The starting design is an antibody Fv that sits across the N-terminal loop and nearby helices of a transcriptional regulator from the Bacteroidota/Chlorobiota group.

Target, possibly a single domain: MKRRNTPAKQEIMEILSSSNTALSQDMIEEKMTLQADRVTIYRILNSFCKDGITHKIVAEDGKSYFAVCSTCEDNHHHHDHFHFKCDRCHHIECLTQHIDLSLPQGYTVTDMNCVVNGICARCAG

Starting heavy and light chains, each numbered sequentially: VH: EVKLVESGGGLVKPGGSLKLSCAASGFTIDDDFMSWVRQTADKRLEWVASIDDVGMIFYSGSVKGRFTISRDIARNILYLQMSSLRSEDTAMYYCAREPDYDTGESHWGQGTLVTVSS VL: DVVVTQTPLSLPVSLGDQASISCRSSEVVKYSNGDTYLEWYLQKPGQSPKLLIYKASNRAPGVPDRFSGSGSGTDFTLKISRVEAEDLGVYYCFDNDVNSQKFGGGTKLEIK

This is the structural model for those sequences.
């Protein structure tokens, strides 16, 4: 990292790393023990995304969710994950399944933010 | 060119107050980890206070409650408000940009002298 | 409180000698991301401190390769393989971990 790690950065990373689902800023704030205002938390999350440590998911509700890439070797240089949001439990998970894109000739993909909504296996069950 | 220029040092009586300024150019202090470090006459260095790249503030135990670090982002100035000054606060005060831990770039000002004496 | 002990306090050398400076922190210098925020600075007379080594072993820009930093945990060493006149001054180690931020007491490198 370009800048030195700090206690607030460390706590946010531990919260994200211990979660199996993507977390909104509100969810992160509820789990934090250190006091930091919302602007500081937002700046930390944004910094993690710029450094490629986490990625940001914008869901259909307009909220941003954040997740650590648990399999960075396959995706560490790209933030083109496939994500699934459950309509019942509202969890967002990163799936390893690939989606093939077929684009017209001359188009180049620079970034992809794909969120699929539906009912997860747990809730369908 | 990165430059850091400290000012506001001087002679002050014990119990008095003084405000130091550090004018930064060549970078934006809002994006950086900025510190005050002081050097006493015996050449010992002591970290005093920091404000990090996301706005968190840290103080050494020796100054906590007496000193306040702040910044004016629009003017690109770092401040150190010192109050309840003691003779042991006598030092050269440096403004420092902490290292870029990817490249090793680091910058210090030339310092401003604070003397606390009767 | 973390205590950072630097030895020796004075190191007289002849030009061309190898010099070795020790830095010991009372607590392990390792952050949760695996980085070791241990730094070495040189202050020449009339100048501000200048970074030589960051993260225990990485040379800052413009620092000659005769300077090398090593160590981990609590014990760190700065070596100068062949001392030159421009290397004279006071050397400081700095434990810049968030729970420390303590300088060593300094080592004056001077000609015998």
């Amino acid at each position: 990292m370009k800048r030195r790690n700090t206690p607030a950065k460390q706590e946010i990373m531990e919260i994200l790393s211990s979660s199996n689902t993507a977390l909104s800023q509100d969810m992160i704030e509820e789990k934090m023990t250190l006091q930091a205002d919302r602007v500081t938390i937002y700046r930390i999350l944004n910094s993690f995304c710029k450094d490629g440590i986490t990625h940001k998911i914008v869901a259909e509700d307009g909220k941003s969710y954040f997740a650590v890439c648990s399999t960075c070797e396959d995706n560490h240089h790209h933030h083109d994950h496939f994500h699934f949001k459950c309509d019942r439990c509202h969890h967002i998970e990163c799936l390893t399944q690939h989606i093939d894109l077929s684009l017209p000739q001359g188009y180049t993909v620079t970034d992809m933010n794909c969120v699929v909504n539906g009912i997860c296996a747990r809730c369908a069950g | 060119e990165v430059k850091l220029v400290e000012s506001g040092g001087g002679l002050v009586k014990p119990g008095g107050s003084l405000k130091l300024s550090c004018a930064a150019s060549g970078f934006t202090i809002d994006d950086d980890f900025m510190s005050w470090v002081r050097q006493t006459a015996d050449k010992r260095l002591e970290w005093v206070a920091s404000i990090d790249d996301v706005g968190m503030i840290f103080y050494s135990g020796s100054v906590k409650g007496r000193f306040t670090i702040s910044r004016d982002i629009a003017r690109n100035i770092l401040y150190l408000q010192m109050s309840s000054l003691r003779s042991e606060d006598t030092a050269m005060y440096y403004c420092a940009r902490e290292p870029d831990y990817d490249t090793g770039e680091s910058h210090w000002g030339q310092g401003t002298l604070v003397t606390v004496s009767s | 409180d973390v205590v950072v002990t630097q030895t020796p306090l004075s190191l007289p050398v002849s030009l061309g000698d190898q010099a070795s400076i020790s830095c010991r922190s009372s607590e392990v210098v390792k952050y949760s991301n695996g980085d070791t925020y241990l730094e070495w600075y040189l202050q020449k007379p009339g100048q501000s401190p200048k970074l030589l080594i960051y993260k225990a072993s990485n040379r800052a820009p413009g620092v000659p390769d005769r300077f090398s930093g090593s160590g981990s945990g609590t014990d760190f060493t700065l070596k100068i393989s062949r001392v030159e006149a421009e290397d004279l001054g006071v050397y400081y180690c700095f434990d810049n971990d968030v729970n420390s931020q303590k300088f060593g007491g300094g080592t004056k490198l001077e000609i015998k």

The site is rich in positive charge. Heavy-chain carboxylates pair with target R3, R4, K9 and R43, while the light chain lies along target R4 to P7 and reaches Q10. All structures and binding outcomes here are computed, with nothing measured. Each step is compared with the parent sequence, the best design so far, and its edits are kept only if the prediction improves.

## Step 1: Heavy-chain D30N and M56S

D30, in CDR-H1, forms a salt bridge with target R43, and M56, in CDR-H2, rests against target T40. With both edits made, would you expect a stronger or weaker binder?

Neither; predicted binding is comparable. The uncharged N30 and shorter S56 only graze those partners, which suggests that neither original contact is essential.

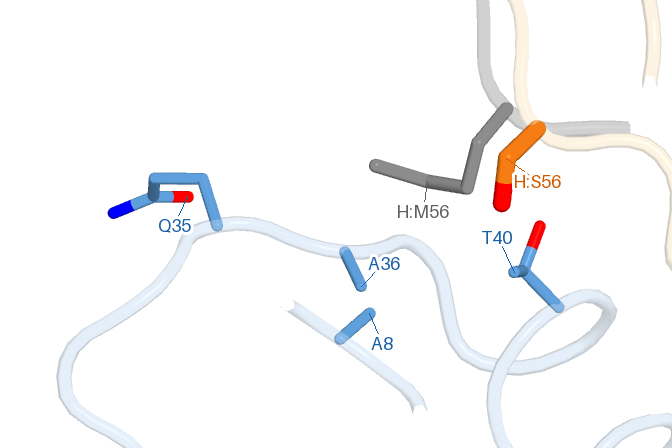
Heavy-chain M56S near target A8, Q35, A36 and T40, with the old side chain gray, the new one orange and the target blue. These views use one predicted model apiece and draw its polar contacts as dashes; the text goes by what most predictions agree on, which may be fewer bonds.

## Step 2: Heavy-chain Y101R, light-chain Y31Q

Y101, in CDR-H3, covers target K2, R3 and R4. Y31, in CDR-L1, touches target N5, T6 and Q10. Would this variant bind better or worse than the parent sequence?

It is predicted to bind about the same. R101 retains K2 and R4, despite sharing their charge, and Q31 just brushes N5. Heavy-chain D53 replaces D32 as R3's salt-bridge partner. The contacts don't explain why losing both rings costs so little.

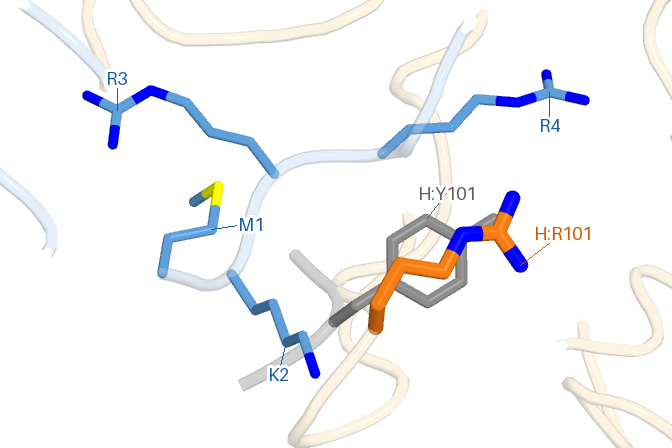
Heavy-chain Y101R beside target M1, K2, R3 and R4.

## Step 3: Heavy-chain D30Y and D32E

These CDR-H1 aspartates pair with target R43 and R3, respectively. True or false: the edits change predicted binding very little.

True. E32 keeps the R3 salt bridge, Y30 leans against R43, and heavy-chain D31 takes over pairing with that arginine. Neighboring acids seem able to cover for one another.

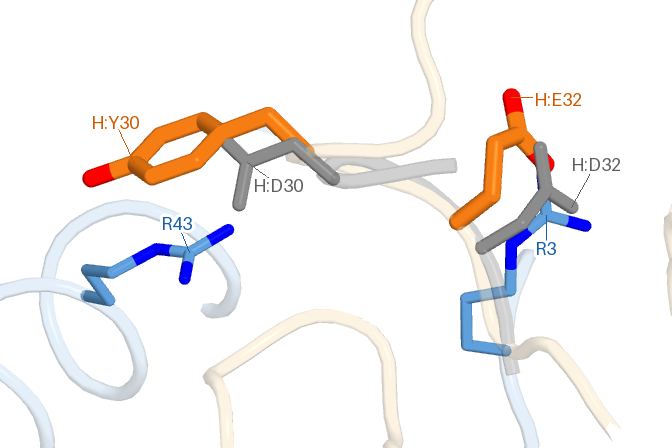
Heavy-chain D30Y and D32E with target R3 and R43.

## Step 4: Light-chain Y31F and N33D

Besides touching target N5, T6 and Q10, Y31 hydrogen-bonds to the T6 backbone. N33, also in CDR-L1, hardly reaches target M1 and N5. Do these edits make a stronger or weaker binder?

Stronger, the prediction says, and both enter the parent sequence. F31 gives up the hydrogen bond but adds contact with target P7, a natural partner for a nonpolar ring. D33 hydrogen-bonds to N5 and brings negative charge to a basic site. Either edit could be responsible.

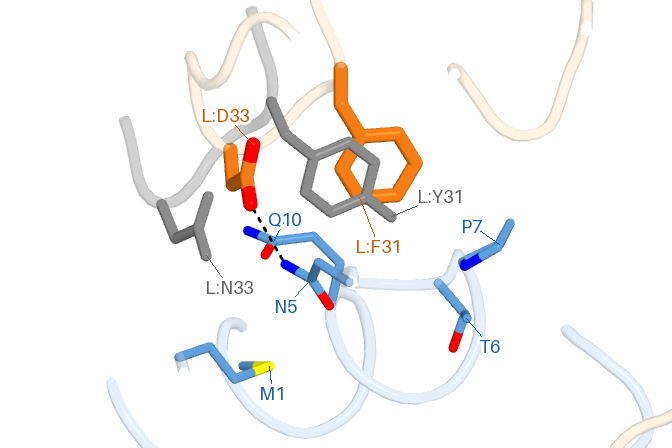
Light-chain Y31F and N33D with target M1, N5, T6, P7 and Q10.

## Step 5: Heavy-chain D31P and F33V

In CDR-H1, D31 skims target R3, while F33 lies against target R4 and T6. Would the variant bind better or worse?

Worse, by prediction, and the antibody cannot be placed reliably, so its contacts are unknown. Proline removes a charge and constrains the backbone, while valine may be too short to reach R4.

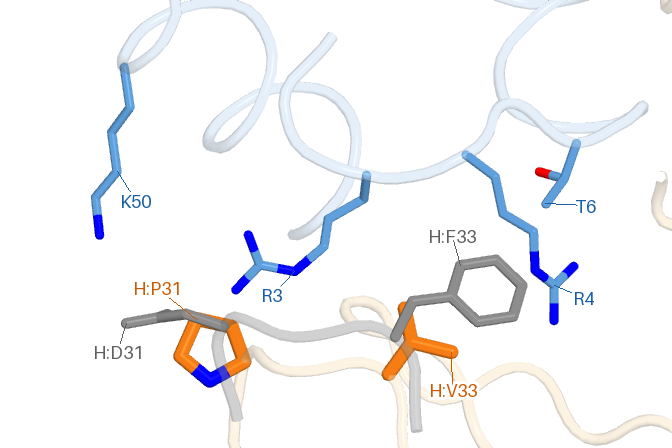
Heavy-chain D31P and F33V near target R3, R4, T6 and K50.

## Step 6: Heavy-chain D100L, light-chain V98K

D100, in CDR-H3, now forms a salt bridge with target K2. V98, in CDR-L3, touches target P7. True or false: these edits make little difference to predicted binding.

False; it deteriorates, and no trustworthy binding arrangement emerges. Both edits make the antibody more positive, plausibly a poor match for this basic surface.

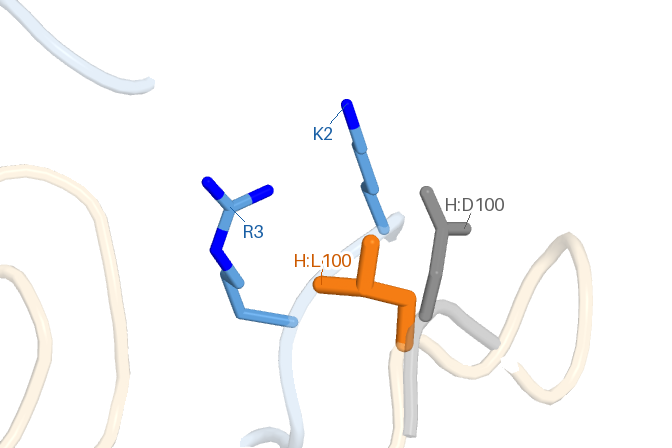
Heavy-chain D100L near target K2 and R3.

## Step 7: Heavy-chain R97K and E98L

In CDR-H3, R97 sits near the like-charged target R3, and E98 pairs with target R4. Would you call the edited design a stronger or weaker binder?

It is predicted to be weaker. K97 has no lasting target contact, and L98 scarcely meets R4. Heavy-chain D30 and D32 also lose their salt bridges, while D53 gains one. Leaving R4 without its carboxylate is a likely cost, though the edits aren't tested separately.

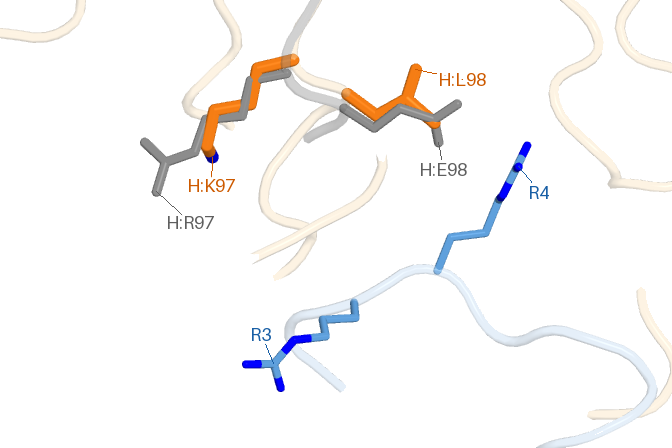
Heavy-chain R97K and E98L with target R3 and R4.

## Step 8: Heavy-chain M56L, light-chain F31M

M56 touches target T40, and F31 spans target N5, T6, P7 and Q10. Would these hydrophobic swaps bind better or worse than the parent sequence?

Worse in the model, which leaves the antibody's placement uncertain. Flexible methionine may replace the flat ring poorly, or branched leucine may fit badly, but there are no dependable contacts to tell us.

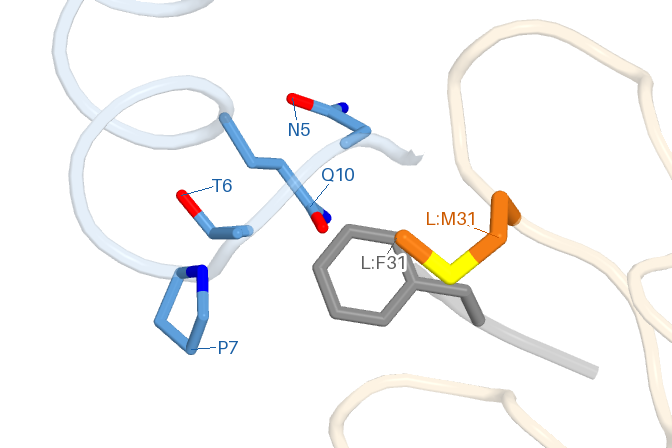
Light-chain F31M near target N5, T6, P7 and Q10.

## Step 9: Heavy-chain F33M and M56E

F33 contacts target R4 and T6, and M56 contacts target T40. True or false: predicted binding hardly moves with these edits.

False; it improves, and both are carried forward. M33 keeps R4 but releases T6. E56 hydrogen-bonds to T6 while still touching T40, so the pair may work by handing that threonine a polar partner. The D30 and D32 salt bridges disappear as in step 7, again with D53 taking R3, suggesting that they are dispensable.

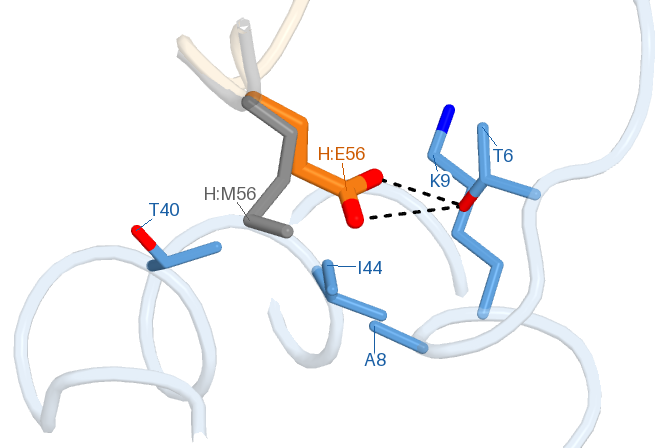
Heavy-chain M56E among target T6, A8, K9, T40 and I44.

## Step 10: Heavy-chain D102E, light-chain Y37M

D102, in CDR-H3, lightly touches target M1 and K2. Y37, in CDR-L1, lies against target R4 and hydrogen-bonds to the N5 backbone. Is the result a stronger or weaker binder?

Weaker, as modelled. E102 remains marginal, and M37 keeps R4 but has no hydroxyl for N5. That missing bond may matter, though heavy-chain D31 also loses its hydrogen bond to R3, and D100 its contact with K2.

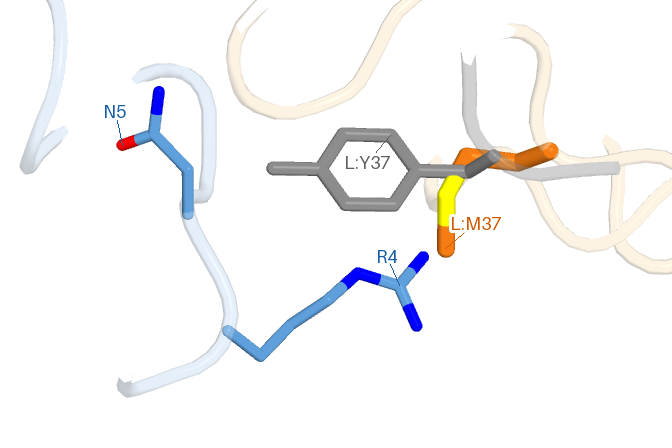
Light-chain Y37M beside target R4 and N5.

## Step 11: Heavy-chain E56D, light-chain F31Y

E56 hydrogen-bonds to target T6 and touches T40, while F31 covers target N5 through P7 and Q10. Would this variant bind better or worse?

Far worse, according to the prediction. D56 keeps the charge but, one carbon shorter, loses T6 and only grazes A8 and T40. Y31 regains its bond to the T6 backbone but loses P7. Reach and ring fit may both matter.

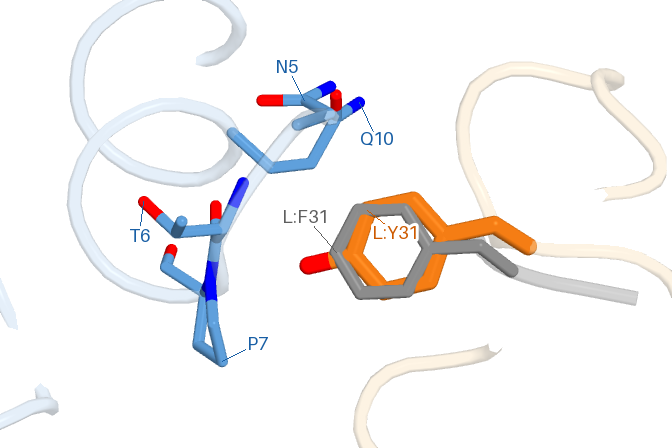
Light-chain F31Y with target N5, T6, P7 and Q10.

## Step 12: Heavy-chain D31F and D102A

D31 hydrogen-bonds through its backbone to target R3, and D102 sits at the fringe of target M1 and K2. True or false: these edits leave predicted binding much as it was.

False; it falls sharply. F31 and A102 keep those same contacts, although heavy-chain E56 and Y101 loosen against T6 and K2. Local contacts explain little of so large a drop. Removing two negative charges near a basic surface may be the cause.

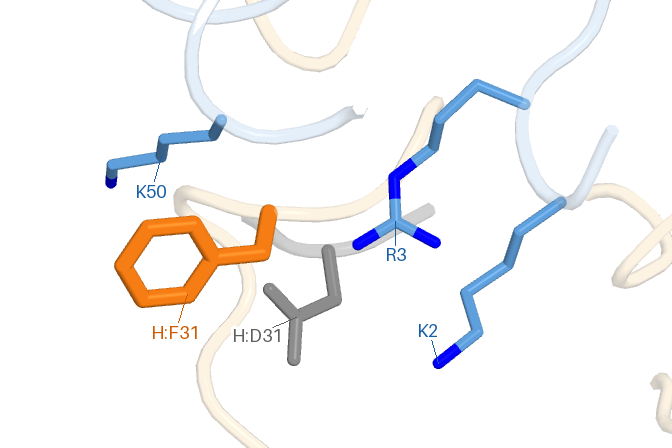
Heavy-chain D31F near target K2, R3 and K50.

## Step 13: Heavy-chain E56L and E98D

E56 engages target T6 and T40, and E98 pairs with target R4. Would you expect stronger or weaker binding after these edits?

The computed result is weaker. D98 preserves the salt bridge, and light-chain N96 adds hydrogen bonds to R4. L56 cannot hydrogen-bond through its side chain and hardly reaches T6, making it the likelier cause.

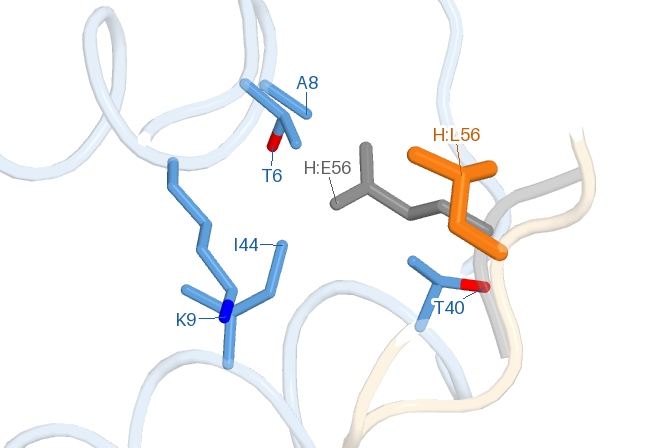
Heavy-chain E56L among target T6, A8, K9, T40 and I44.

## Step 14: Heavy-chain G55Q, light-chain D35T

Neither G55, in CDR-H2, nor D35, in CDR-L1, makes consistent contact with the target. Would the variant bind better or worse than the parent sequence?

It is predicted to bind better, and both edits stay. Q55 reaches target R43, adding contact where glycine had no side chain. That is the visible gain, though T35, still away from the target, could act indirectly. Its lost negative charge is evidently tolerated.

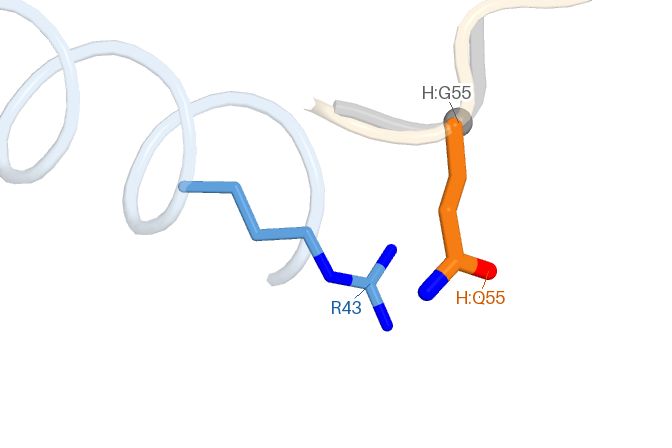
Heavy-chain G55Q beside target R43.

## Step 15: Heavy-chain M33F, light-chain F31Y

M33 touches target R4, and F31 covers target N5, T6, P7 and Q10. True or false: restoring the starting residues changes predicted binding very little.

False; it worsens. F33 recovers T6 and Y31 its bond to the T6 backbone, but P7 again slips from the light-chain ring, and heavy-chain D53 loses a hydrogen bond to target S47. Both returns to tyrosine hint that P7 contact is worth more than the hydroxyl, though neither is made alone.

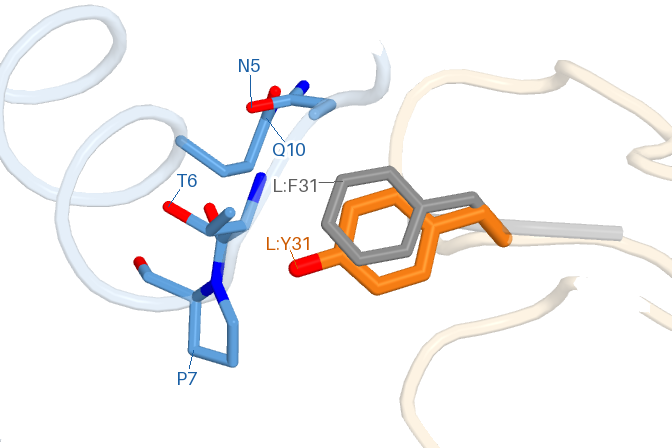
Light-chain F31Y against target N5, T6, P7 and Q10.

## What this target wants

The best design comes from step 14, carrying heavy-chain F33M, G55Q and M56E with light-chain Y31F, N33D and D35T. Its predicted binding is far better than the start's, with moderate confidence in the modelled interface.

Final sequence: VH: EVKLVESGGGLVKPGGSLKLSCAASGFTIDDDMMSWVRQTADKRLEWVASIDDVQEIFYSGSVKGRFTISRDIARNILYLQMSSLRSEDTAMYYCAREPDYDTGESHWGQGTLVTVSS VL: DVVVTQTPLSLPVSLGDQASISCRSSEVVKFSDGTTYLEWYLQKPGQSPKLLIYKASNRAPGVPDRFSGSGSGTDFTLKISRVEAEDLGVYYCFDNDVNSQKFGGGTKLEIK

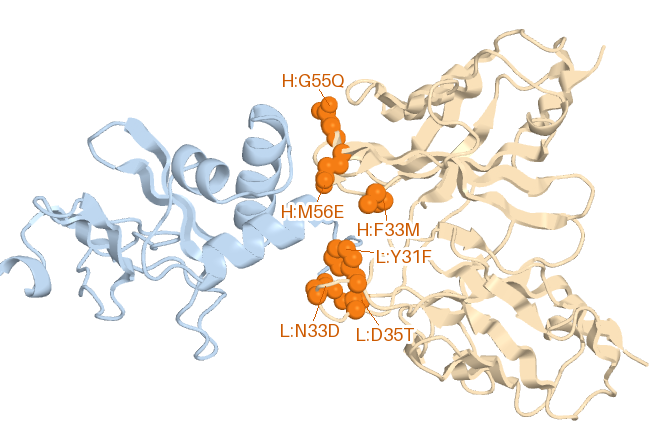
The final complex, with the target pale blue, the binder pale orange and the changed side chains as orange spheres.

The predictions favor an acidic heavy chain facing the target's basic residues: D31 at K50, D52 and D53 at K9, D53 at R3, an acid at 98 for R4, and D100 and D102 near the N-terminus. They also favor glutamate's reach and hydrogen bonding at heavy-chain 56, alongside methionine at 33 and glutamine at 55. Heavy-chain V54 supplies nonpolar contact with target K9, R43 and I44.

On the light chain, they favor phenylalanine at 31 and valine at 98 against target P7, with D33 and Y37 hydrogen-bonding to N5.

Since every edit comes paired, single-position preferences remain inferences. The predictions argue against stripping acids from heavy-chain 31, 98, 100 and 102, placing leucine or aspartate at heavy-chain 56, or replacing light-chain F31 and Y37 with methionine. Heavy-chain 30 and 32 look more forgiving.